An exposed β-strand poses a double chemical problem for a binder. Its backbone amides and carbonyls need hydrogen-bond partners to replace the water they give up, while its side chains need neighbors of suitable shape and charge. The target here, a galectin, presented such a site, with greasy side chains lying among lysines and small polar residues. All structures and binding effects below were computed, so they are presumably sensible estimates, but none was measured.

Target sequence: MKTGDTLKVKGKISGDAEGFSINLGSSSSDLALHFNPRFTESVIVCNSKCCKAWQAEHRDHHFCFSRDSSVKLIIEFLEDKFKVKLPDDHHVEFPNRHGFDKLKYMSIKGGFRVTSFKLD

Starting minibinder, 93 residues: MKFEGEPIEKDGLLVSKPIEMEDENGKFKVYLVLSKDEKGKLNVKGLKIERGRDSFFFFDLKEAKEKFEKLIKKSKKNKEEAKKMLEIIEKAL

Backbone model:
């Protein structure tokens, strides 16, 4: 995934989800974007990770996710930021703190099962 | 990058038949991630590792090779089948 690319992720949120995360970076230790909707707090937390250490959280209280639902997320990778389009067309923005121009690692964790993804 | 085998559609992805492996952290499945080119040929795109509900994707074939080599060293089963999958990644580099 390179700057200018858009990742479309579809999946199903489990009925027992406490939260889920989509993680993009160069490795599990170096993440440019950790996108973490939390049902327990009704908040979307975004962060980055450098050398296994979490950095400063960004919190967005626009929470539109439901357990037991199918969702589509659109993640736009720009030079200066990420833009995540939520199902209700609200956007969450998060800075590209590390200046990555290429992402080679993705993980999806928690109560979210991927059913499709496409890179444009 | 050429894949010779029958691909499977899993959760909207085009993947190889999985190899079931196990290490000290439990059981996991490993897939080659595939794509069709304009001529309909299958190309190796990356590596998918599946541990329970969690999915891990490596889209740089050099990085995928390095990660898979480490998993094979620690694996308690299906090492020989996994080595064959590793050879496919190496040929795609």
């Amino acid at each position: 995934m390179k700057t200018g690319d858009t990742l479309k992720v579809k999946g199903k949120i489990s009925g027992d989800a406490e939260g889920f995360s989509i993680n993009l970076g160069s490795s599990s230790s170096d993440l440019a974007l950790h996108f973490n909707p939390r049902f327990t707090e009704s908040v979307i937390v975004c962060n980055s990770k450098c050398c296994k250490a979490w950095q400063a959280e960004h919190r967005d209280h626009h929470f539109c996710f439901s357990r037991d639902s199918s969702v589509k997320l659109i993640i736009e990778f720009l030079e200066d930021k990420f833009k995540v389009k939520l199902p209700d067309d609200h956007h969450v923005e998060f800075p590209n703190r590390h200046g990555f121009d290429k992402l080679k690692y993705m993980s999806i964790k928690g109560g979210f099962r991927v059913t499709s993804f496409k890179l444009d | 990058m050429k894949f010779e085998g029958e691909p499977i559609e899993k959760d909207g992805l085009l993947v190889s038949k999985p190899i079931e492996m196990e290490d000290e952290n439990g059981k996991f499945k490993v897939y080659l991630v595939l794509s069709k080119d304009e001529k309909g040929k299958l190309n190796v795109k990356g590596l998918k590792i599946e541990r329970g509900r969690d999915s891990f994707f490596f889209f740089d074939l050099k990085e995928a090779k390095e990660k898979f080599e480490k998993l094979i060293k620690k694996s308690k089963k299906n090492k020989e089948e996994a080595k064959k999958m590793l050879e496919i990644i190496e040929k795609a580099l």

The binder laid its sixth strand alongside the target. Binder residues S55, F57 and F59 made backbone hydrogen bonds with target residues I108, M106 and K104, respectively, while binder D11 and L13 touched target T115 and F117. Each mutant was compared with the reference, meaning the best design so far, and its swaps were kept only if it became the new reference.

The first mutant was D11E+F59E. Binder loop residue D11 had rested on target T115, and F59, just past the sixth strand, had paired with target K104 and leaned on F117. The predicted consequence was greatly weakened binding. No reliable bound arrangement emerged. Placing a carboxylate against an aromatic ring was plausibly costly, although this mutant could not separate the two swaps.

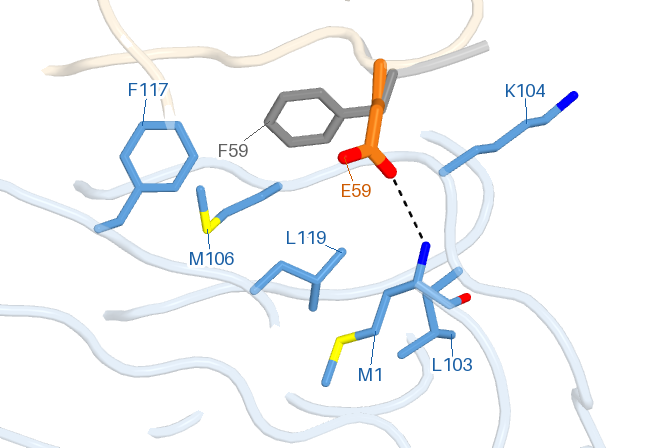
F59E near target K104, M106 and F117, with the old side chain gray, the new one orange and target residues blue. Here and below, any dashes link polar atoms that lie close in one sampled model; the description keeps to bonds found in a majority of the models.

K2A shortened a loop lysine near the binder's amino terminus that had no lasting contact with the target. With this swap, the binder was predicted to hold the target about as well as the reference. The alanine made no steady contact either, which probably explained the indifference.

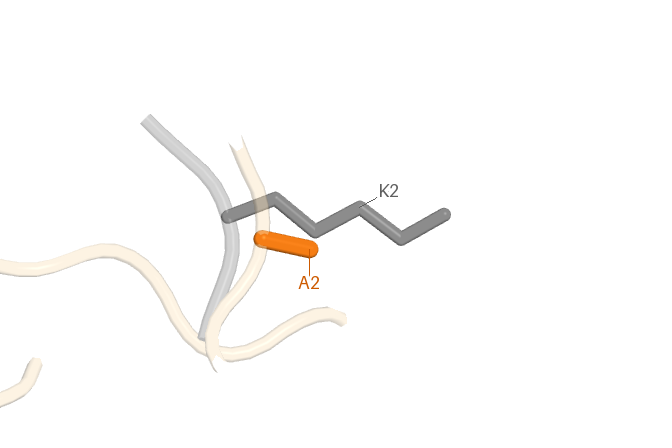
K2A, with no target residue close enough to draw.

D54H replaced an aspartate in the sixth strand that lay against target K109 and hydrogen-bonded to the backbone of G110. Computed against the reference, the outcome was negative for binding. Histidine kept both interactions, so the contacts alone did not explain the loss. One possibility was that a negative charge suited the neighboring target lysine better than a mostly neutral ring.

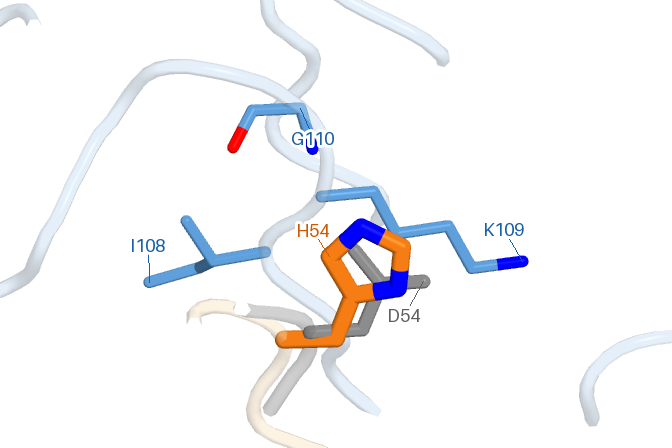
D54H beside target I108, K109 and G110.

D54Y+F58L changed the same aspartate, the partner of target K109 and G110, along with a phenylalanine of that strand that sat on target Y105. The modelled consequence was much weaker binding. The binder could no longer be placed with confidence. A bulky ring in place of the small acid, the loss of aromatic packing on Y105, or both could have been responsible.

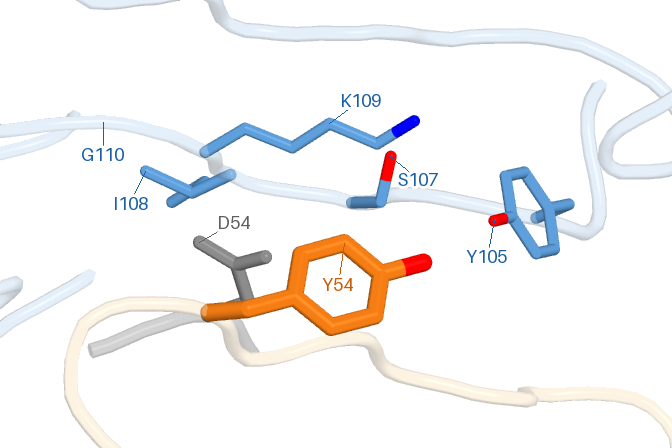
D54Y with target Y105, S107, I108, K109 and G110.

D11E+D54H lengthened the loop acid that touched target T115 and again put histidine beside target K109 and G110. This mutant was expected to bind more loosely. Binder E11 spread across target V114, T115 and F117 and formed a backbone hydrogen bond with F117. However, H54 lacked the bond to target G110, and binder F59 slipped off F117. Since D54H had been unfavorable alone, it may have masked a useful change at position 11.

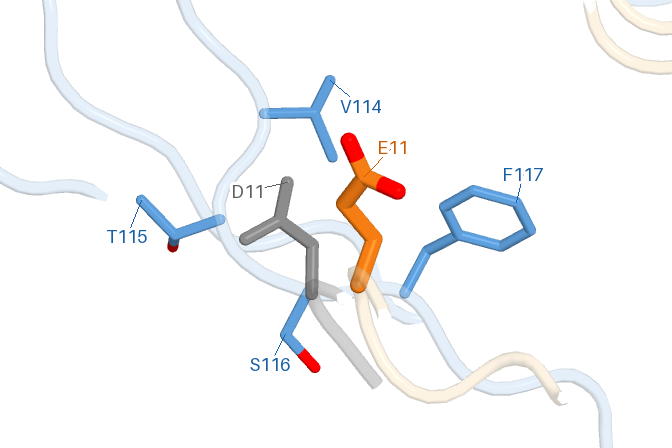
D11E with target V114, T115, S116 and F117, the old binder laid onto the new pose.

F28Y added a hydroxyl to a ring in the binder's fourth strand that had no stable contact with the target. The computed outcome relative to the reference was essentially flat. Tyrosine also stayed out of the interface, where its hydroxyl presumably had nothing to offer the target.

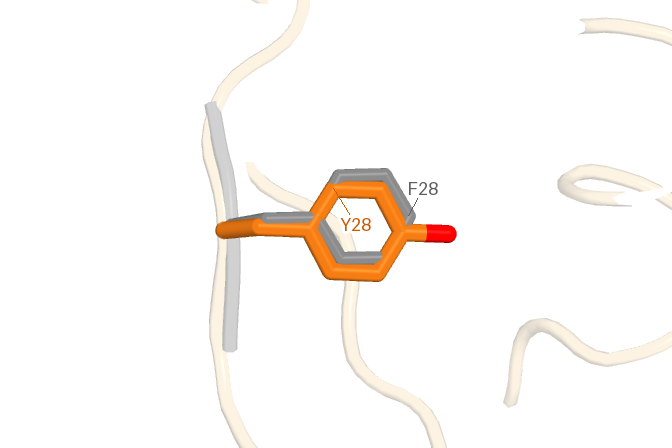
F28Y, with no target residue near enough to show.

D54E+F59W enlarged two binder residues while preserving their character. The aspartate had contacted target K109 and G110, and the phenylalanine target K104 and F117. Weakened binding was the predicted consequence. E54 stayed on K109 but lost the G110 bond, while W59 kept its backbone pairing and lay on target K104 and M106 instead of F117. Binder F56 gained contact with target Y105, and binder R53 lost its hydrogen bond to target S14. Charge alone might not have sufficed at position 54, though the tryptophan could equally have been at fault.

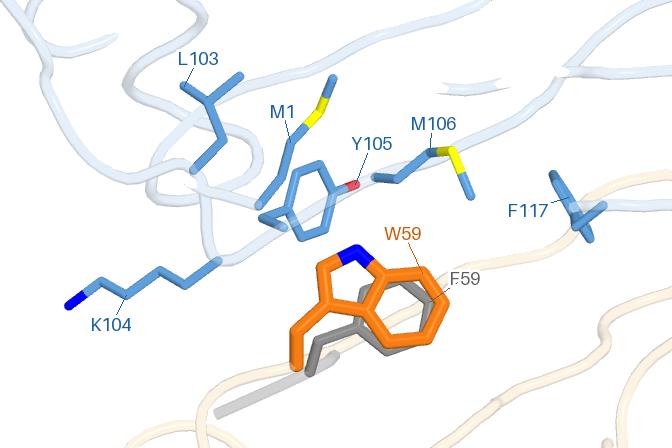
F59W among target K104, Y105, M106 and F117.

D11G+F56Y+F57D+E63I ranged across the interface. Binder D11 had touched target T115, F56 had covered target S107 and K109, F57 had nestled against target M106 and F117, and E63, in the first helix, had formed a salt bridge with target K104. The resulting binder was predicted to grip the target more loosely. Y56 kept the old contacts, but G11 and I63 only grazed the target. D57 held on to M106, yet both it and binder F59 lost F117, while binder R53 gained a bond to the backbone of target G110. An acid in a hydrophobic patch was a likely liability, though only one of several.

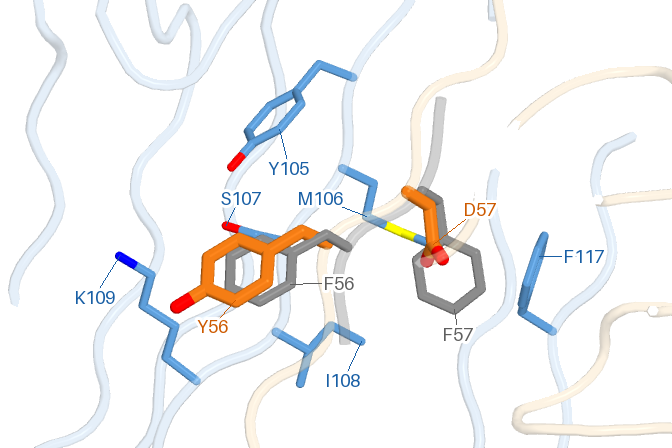
F56Y and F57D with target M106, S107, K109 and F117.

D11E+F57W combined the longer loop acid, where aspartate had touched target T115, with a larger ring where phenylalanine had met target M106 and F117. Computed against the reference, the outcome was positive, and this mutant became the new reference. W57 retained its backbone pairing and packing and also reached target I108 and V114. E11 again lay over target V114, T115 and F117, bonding to the F117 backbone. Binder R53 traded its bond to target S14 for contact with G110. The indole probably filled the hydrophobic patch more completely while the loop secured its edge, but the credit could not be divided.

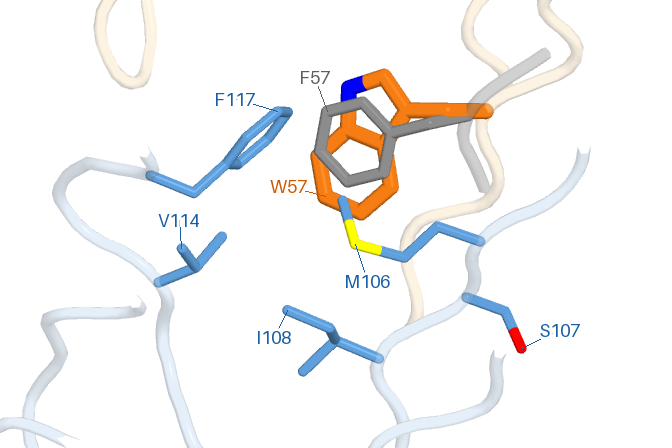
F57W with target M106, I108, V114 and F117.

L13T+F28Y+S55K+F59L was built on that design. Binder L13, in the second strand, had touched target F117, and F28 had no steady partner. S55 had paired with the backbone of target I108, and F59 had both paired with and leaned on target K104. The predicted consequence was strengthened binding, and all four swaps passed into the reference. T13 and L59 preserved their predecessors' contacts, Y28 remained apart, and binder R53 left target G110. K55 kept the backbone bond and added contact with target V114. The methylene groups of lysine can serve as hydrophobic surface, which offered one plausible source of the gain.

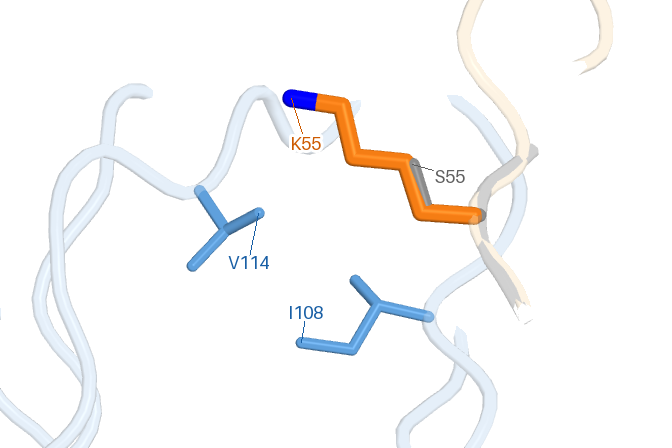
S55K beside target I108 and V114.

K55Q altered only that lysine, which had bonded to target I108 and rested against V114. With glutamine there, the binder was expected to hold on more loosely. The backbone bond survived, but the V114 contact vanished, and binder E11 no longer packed against target F117. The salt bridge to target K104 shifted from binder D60 to E63. Like serine, glutamine apparently lacked the nonpolar reach of lysine, although charge might also have mattered.

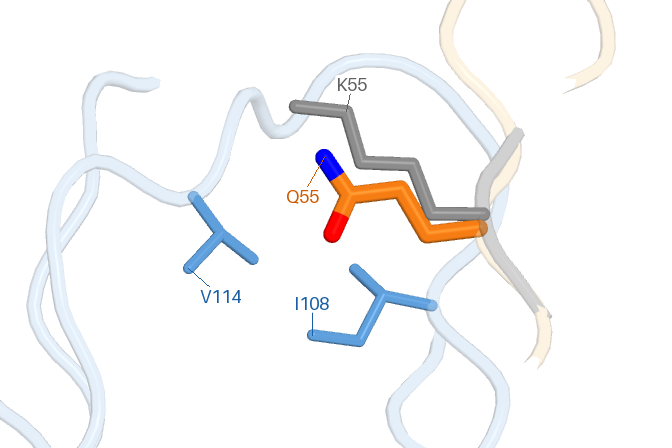
K55Q beside target I108 and V114.

E11D+K74E shortened the loop glutamate that engaged target V114, T115 and F117, and reversed a charge in the first helix that had no steady target contact. The computed comparison with the reference came out negative. D11 touched only V114 and lost the backbone bond to F117, while E74 stayed out of contact. The loop was the likelier cause, but a distant electrostatic effect could not be excluded.

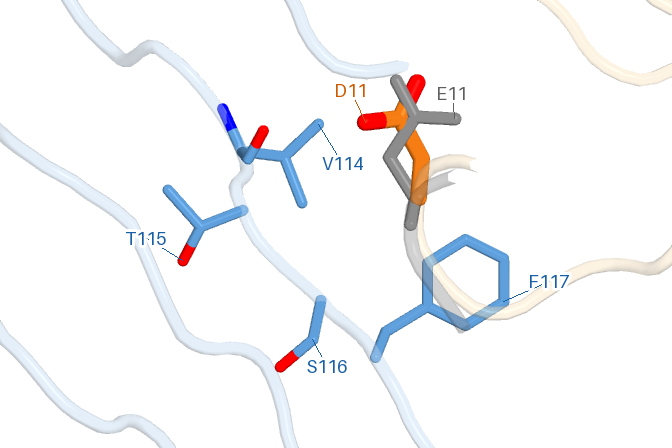
E11D with target V114, T115, S116 and F117.

Y31L+W57L replaced two aromatic residues with leucine. Binder Y31, in the fourth strand, had no regular target contact, whereas W57 had spanned target M106, I108 and F117. Sharply weakened binding was the modelled consequence. L57 kept its backbone bond and touched M106 and F117 but fell short of I108, and binder E11 and T13 both stopped packing against F117. The smaller side chain probably underfilled the patch, though losing Y31 might also have disturbed the binder's own fold.

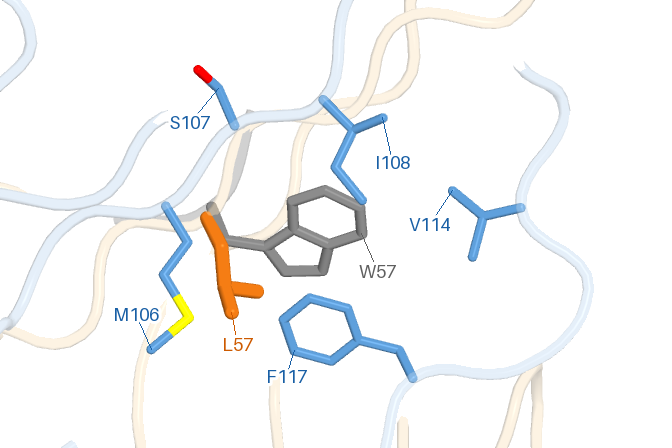
W57L with target M106, I108, V114 and F117.

E11D+F58I shortened the glutamate lying on target V114, T115 and F117 and exchanged the ring that met target Y105 for a branched side chain. This binder was predicted to attach more loosely. I58 still touched Y105, but D11 again retained only V114, and binder E63 took over the target K104 salt bridge from D60. The recurring loss of loop contacts pointed to position 11, leaving the effect of isoleucine uncertain.

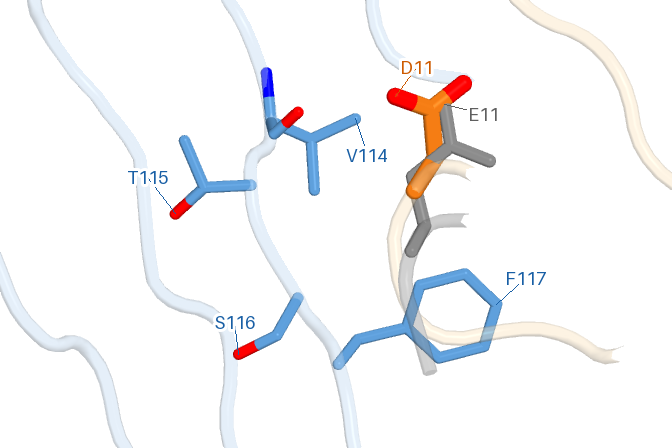
E11D alongside target V114 through F117.

K2E+T13L reversed the charge of the binder's uninvolved amino-terminal lysine and restored leucine where threonine had touched target F117. Computed against the reference, the outcome was about neutral. Neither new residue made a persistent target contact, suggesting that the contact from position 13 contributed little in this setting.

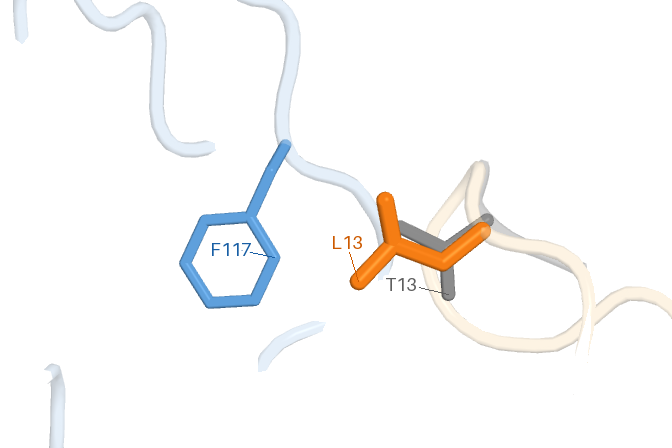
T13L near target F117.

R53G removed the binder loop side chain that formed a salt bridge with target D16. The predicted consequence was roughly preserved binding. Glycine merely brushed target I108, and the bridge from binder D60 to target K104 disappeared as well. Surface salt bridges often barely repay the cost of stripping water from their charges, which may have made these dispensable.

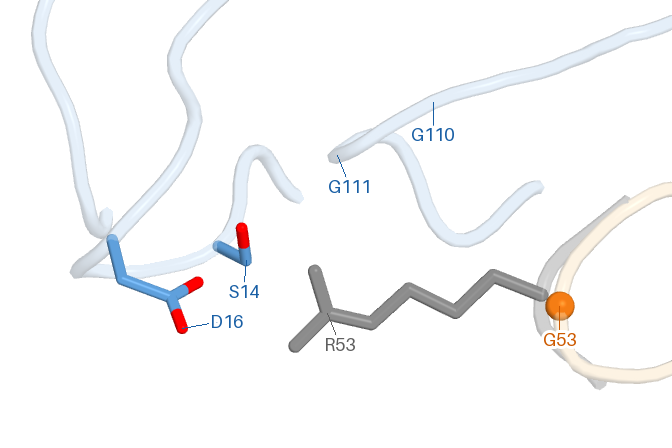
R53G with target S14, D16, G110 and G111.

E63T changed a helix glutamate that by then only skimmed target S26 and S27. With threonine there, the binder was predicted to bind more tightly, and it became the reference. T63 made only glancing contact with target S26 and K104, and binder D60 lost its salt bridge to K104. These contacts did not account for the improvement.

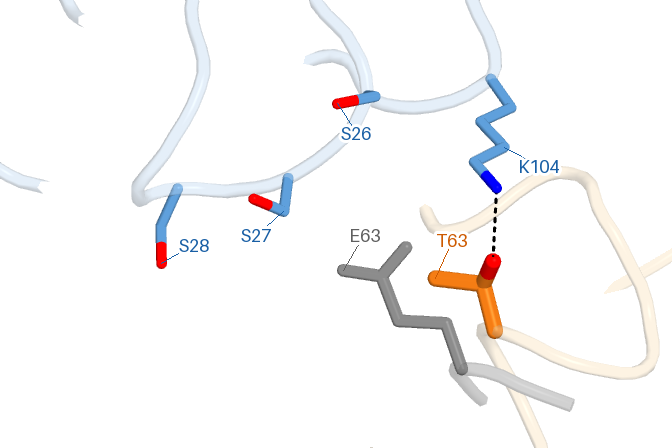
E63T near target S26, S27, S28 and K104.

E11D was next made alone, shortening the glutamate that covered target V114, T115 and F117 and bonded to the F117 backbone. Relative to the reference, the computed outcome was unfavorable. Once more, aspartate reached only V114. With no accompanying swap, the loss could be assigned to position 11. The extra methylene of glutamate probably helped the loop settle where its backbone could pair with the target.

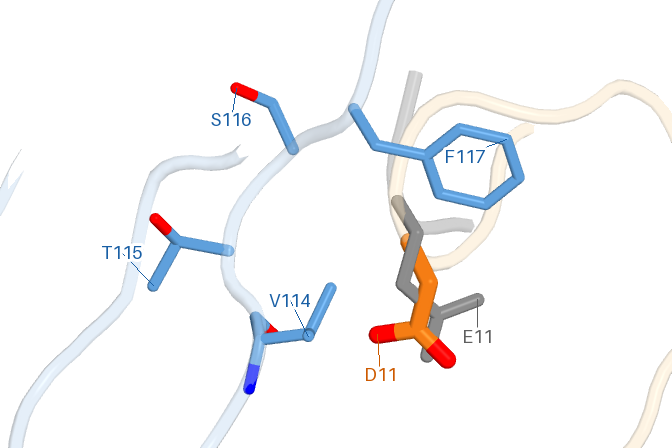
E11D next to target V114, T115, S116 and F117.

R53V+D54F made two adjacent charged binder residues hydrophobic. The arginine had bridged to target D16, and the aspartate had engaged target K109 and G110. The predicted consequence was severely weakened binding. No dependable complex was obtained. Because the arginine had been dispensable when changed to glycine, suspicion fell mainly on D54F, although a branched valine might also have strained the loop.

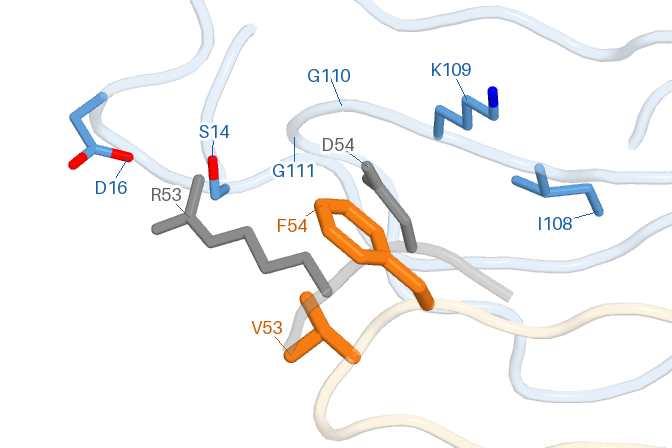
D54F and R53V with target S14, D16, K109 and G110.

The best design overall was the reference established by E63T, carrying D11E+L13T+F28Y+S55K+F57W+F59L+E63T. It was predicted to bind far better than the starting design, and its interface was modelled with confidence.

Final sequence: MKFEGEPIEKEGTLVSKPIEMEDENGKYKVYLVLSKDEKGKLNVKGLKIERGRDKFWFLDLKTAKEKFEKLIKKSKKNKEEAKKMLEIIEKAL

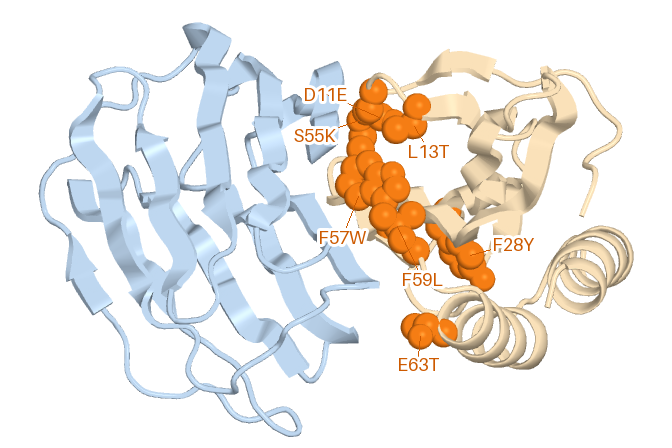
The whole final complex, with the target pale blue, the binder pale orange and side chains that differ from the start as orange spheres.

For this target, the predictions favored a binder strand whose positions 55, 57 and 59 paired with the backbone of target I108, M106 and K104. Position 57 appeared best served by a large aromatic side chain, with tryptophan covering target M106, I108 and F117, and position 55 by a lysine long enough to reach target V114. Aspartate was preferred at position 54, beside target K109 and G110, and glutamate at position 11, where the loop bonded to target F117. The best design also kept binder F56 and F58 against target Y105, accepted leucine at 59, and benefited from threonine at 63 for reasons that remained unclear.

The predictions argued against replacing binder D54 or shortening E11 or K55. On the less direct evidence of combined swaps, they also discouraged shrinking W57 and putting acids at 57 or 59. Binder positions 2, 13, 28 and 53 each tolerated some change. Backbone pairing and close coverage of the target's hydrophobic patch appeared to matter more to predicted binding than the salt bridges around its rim.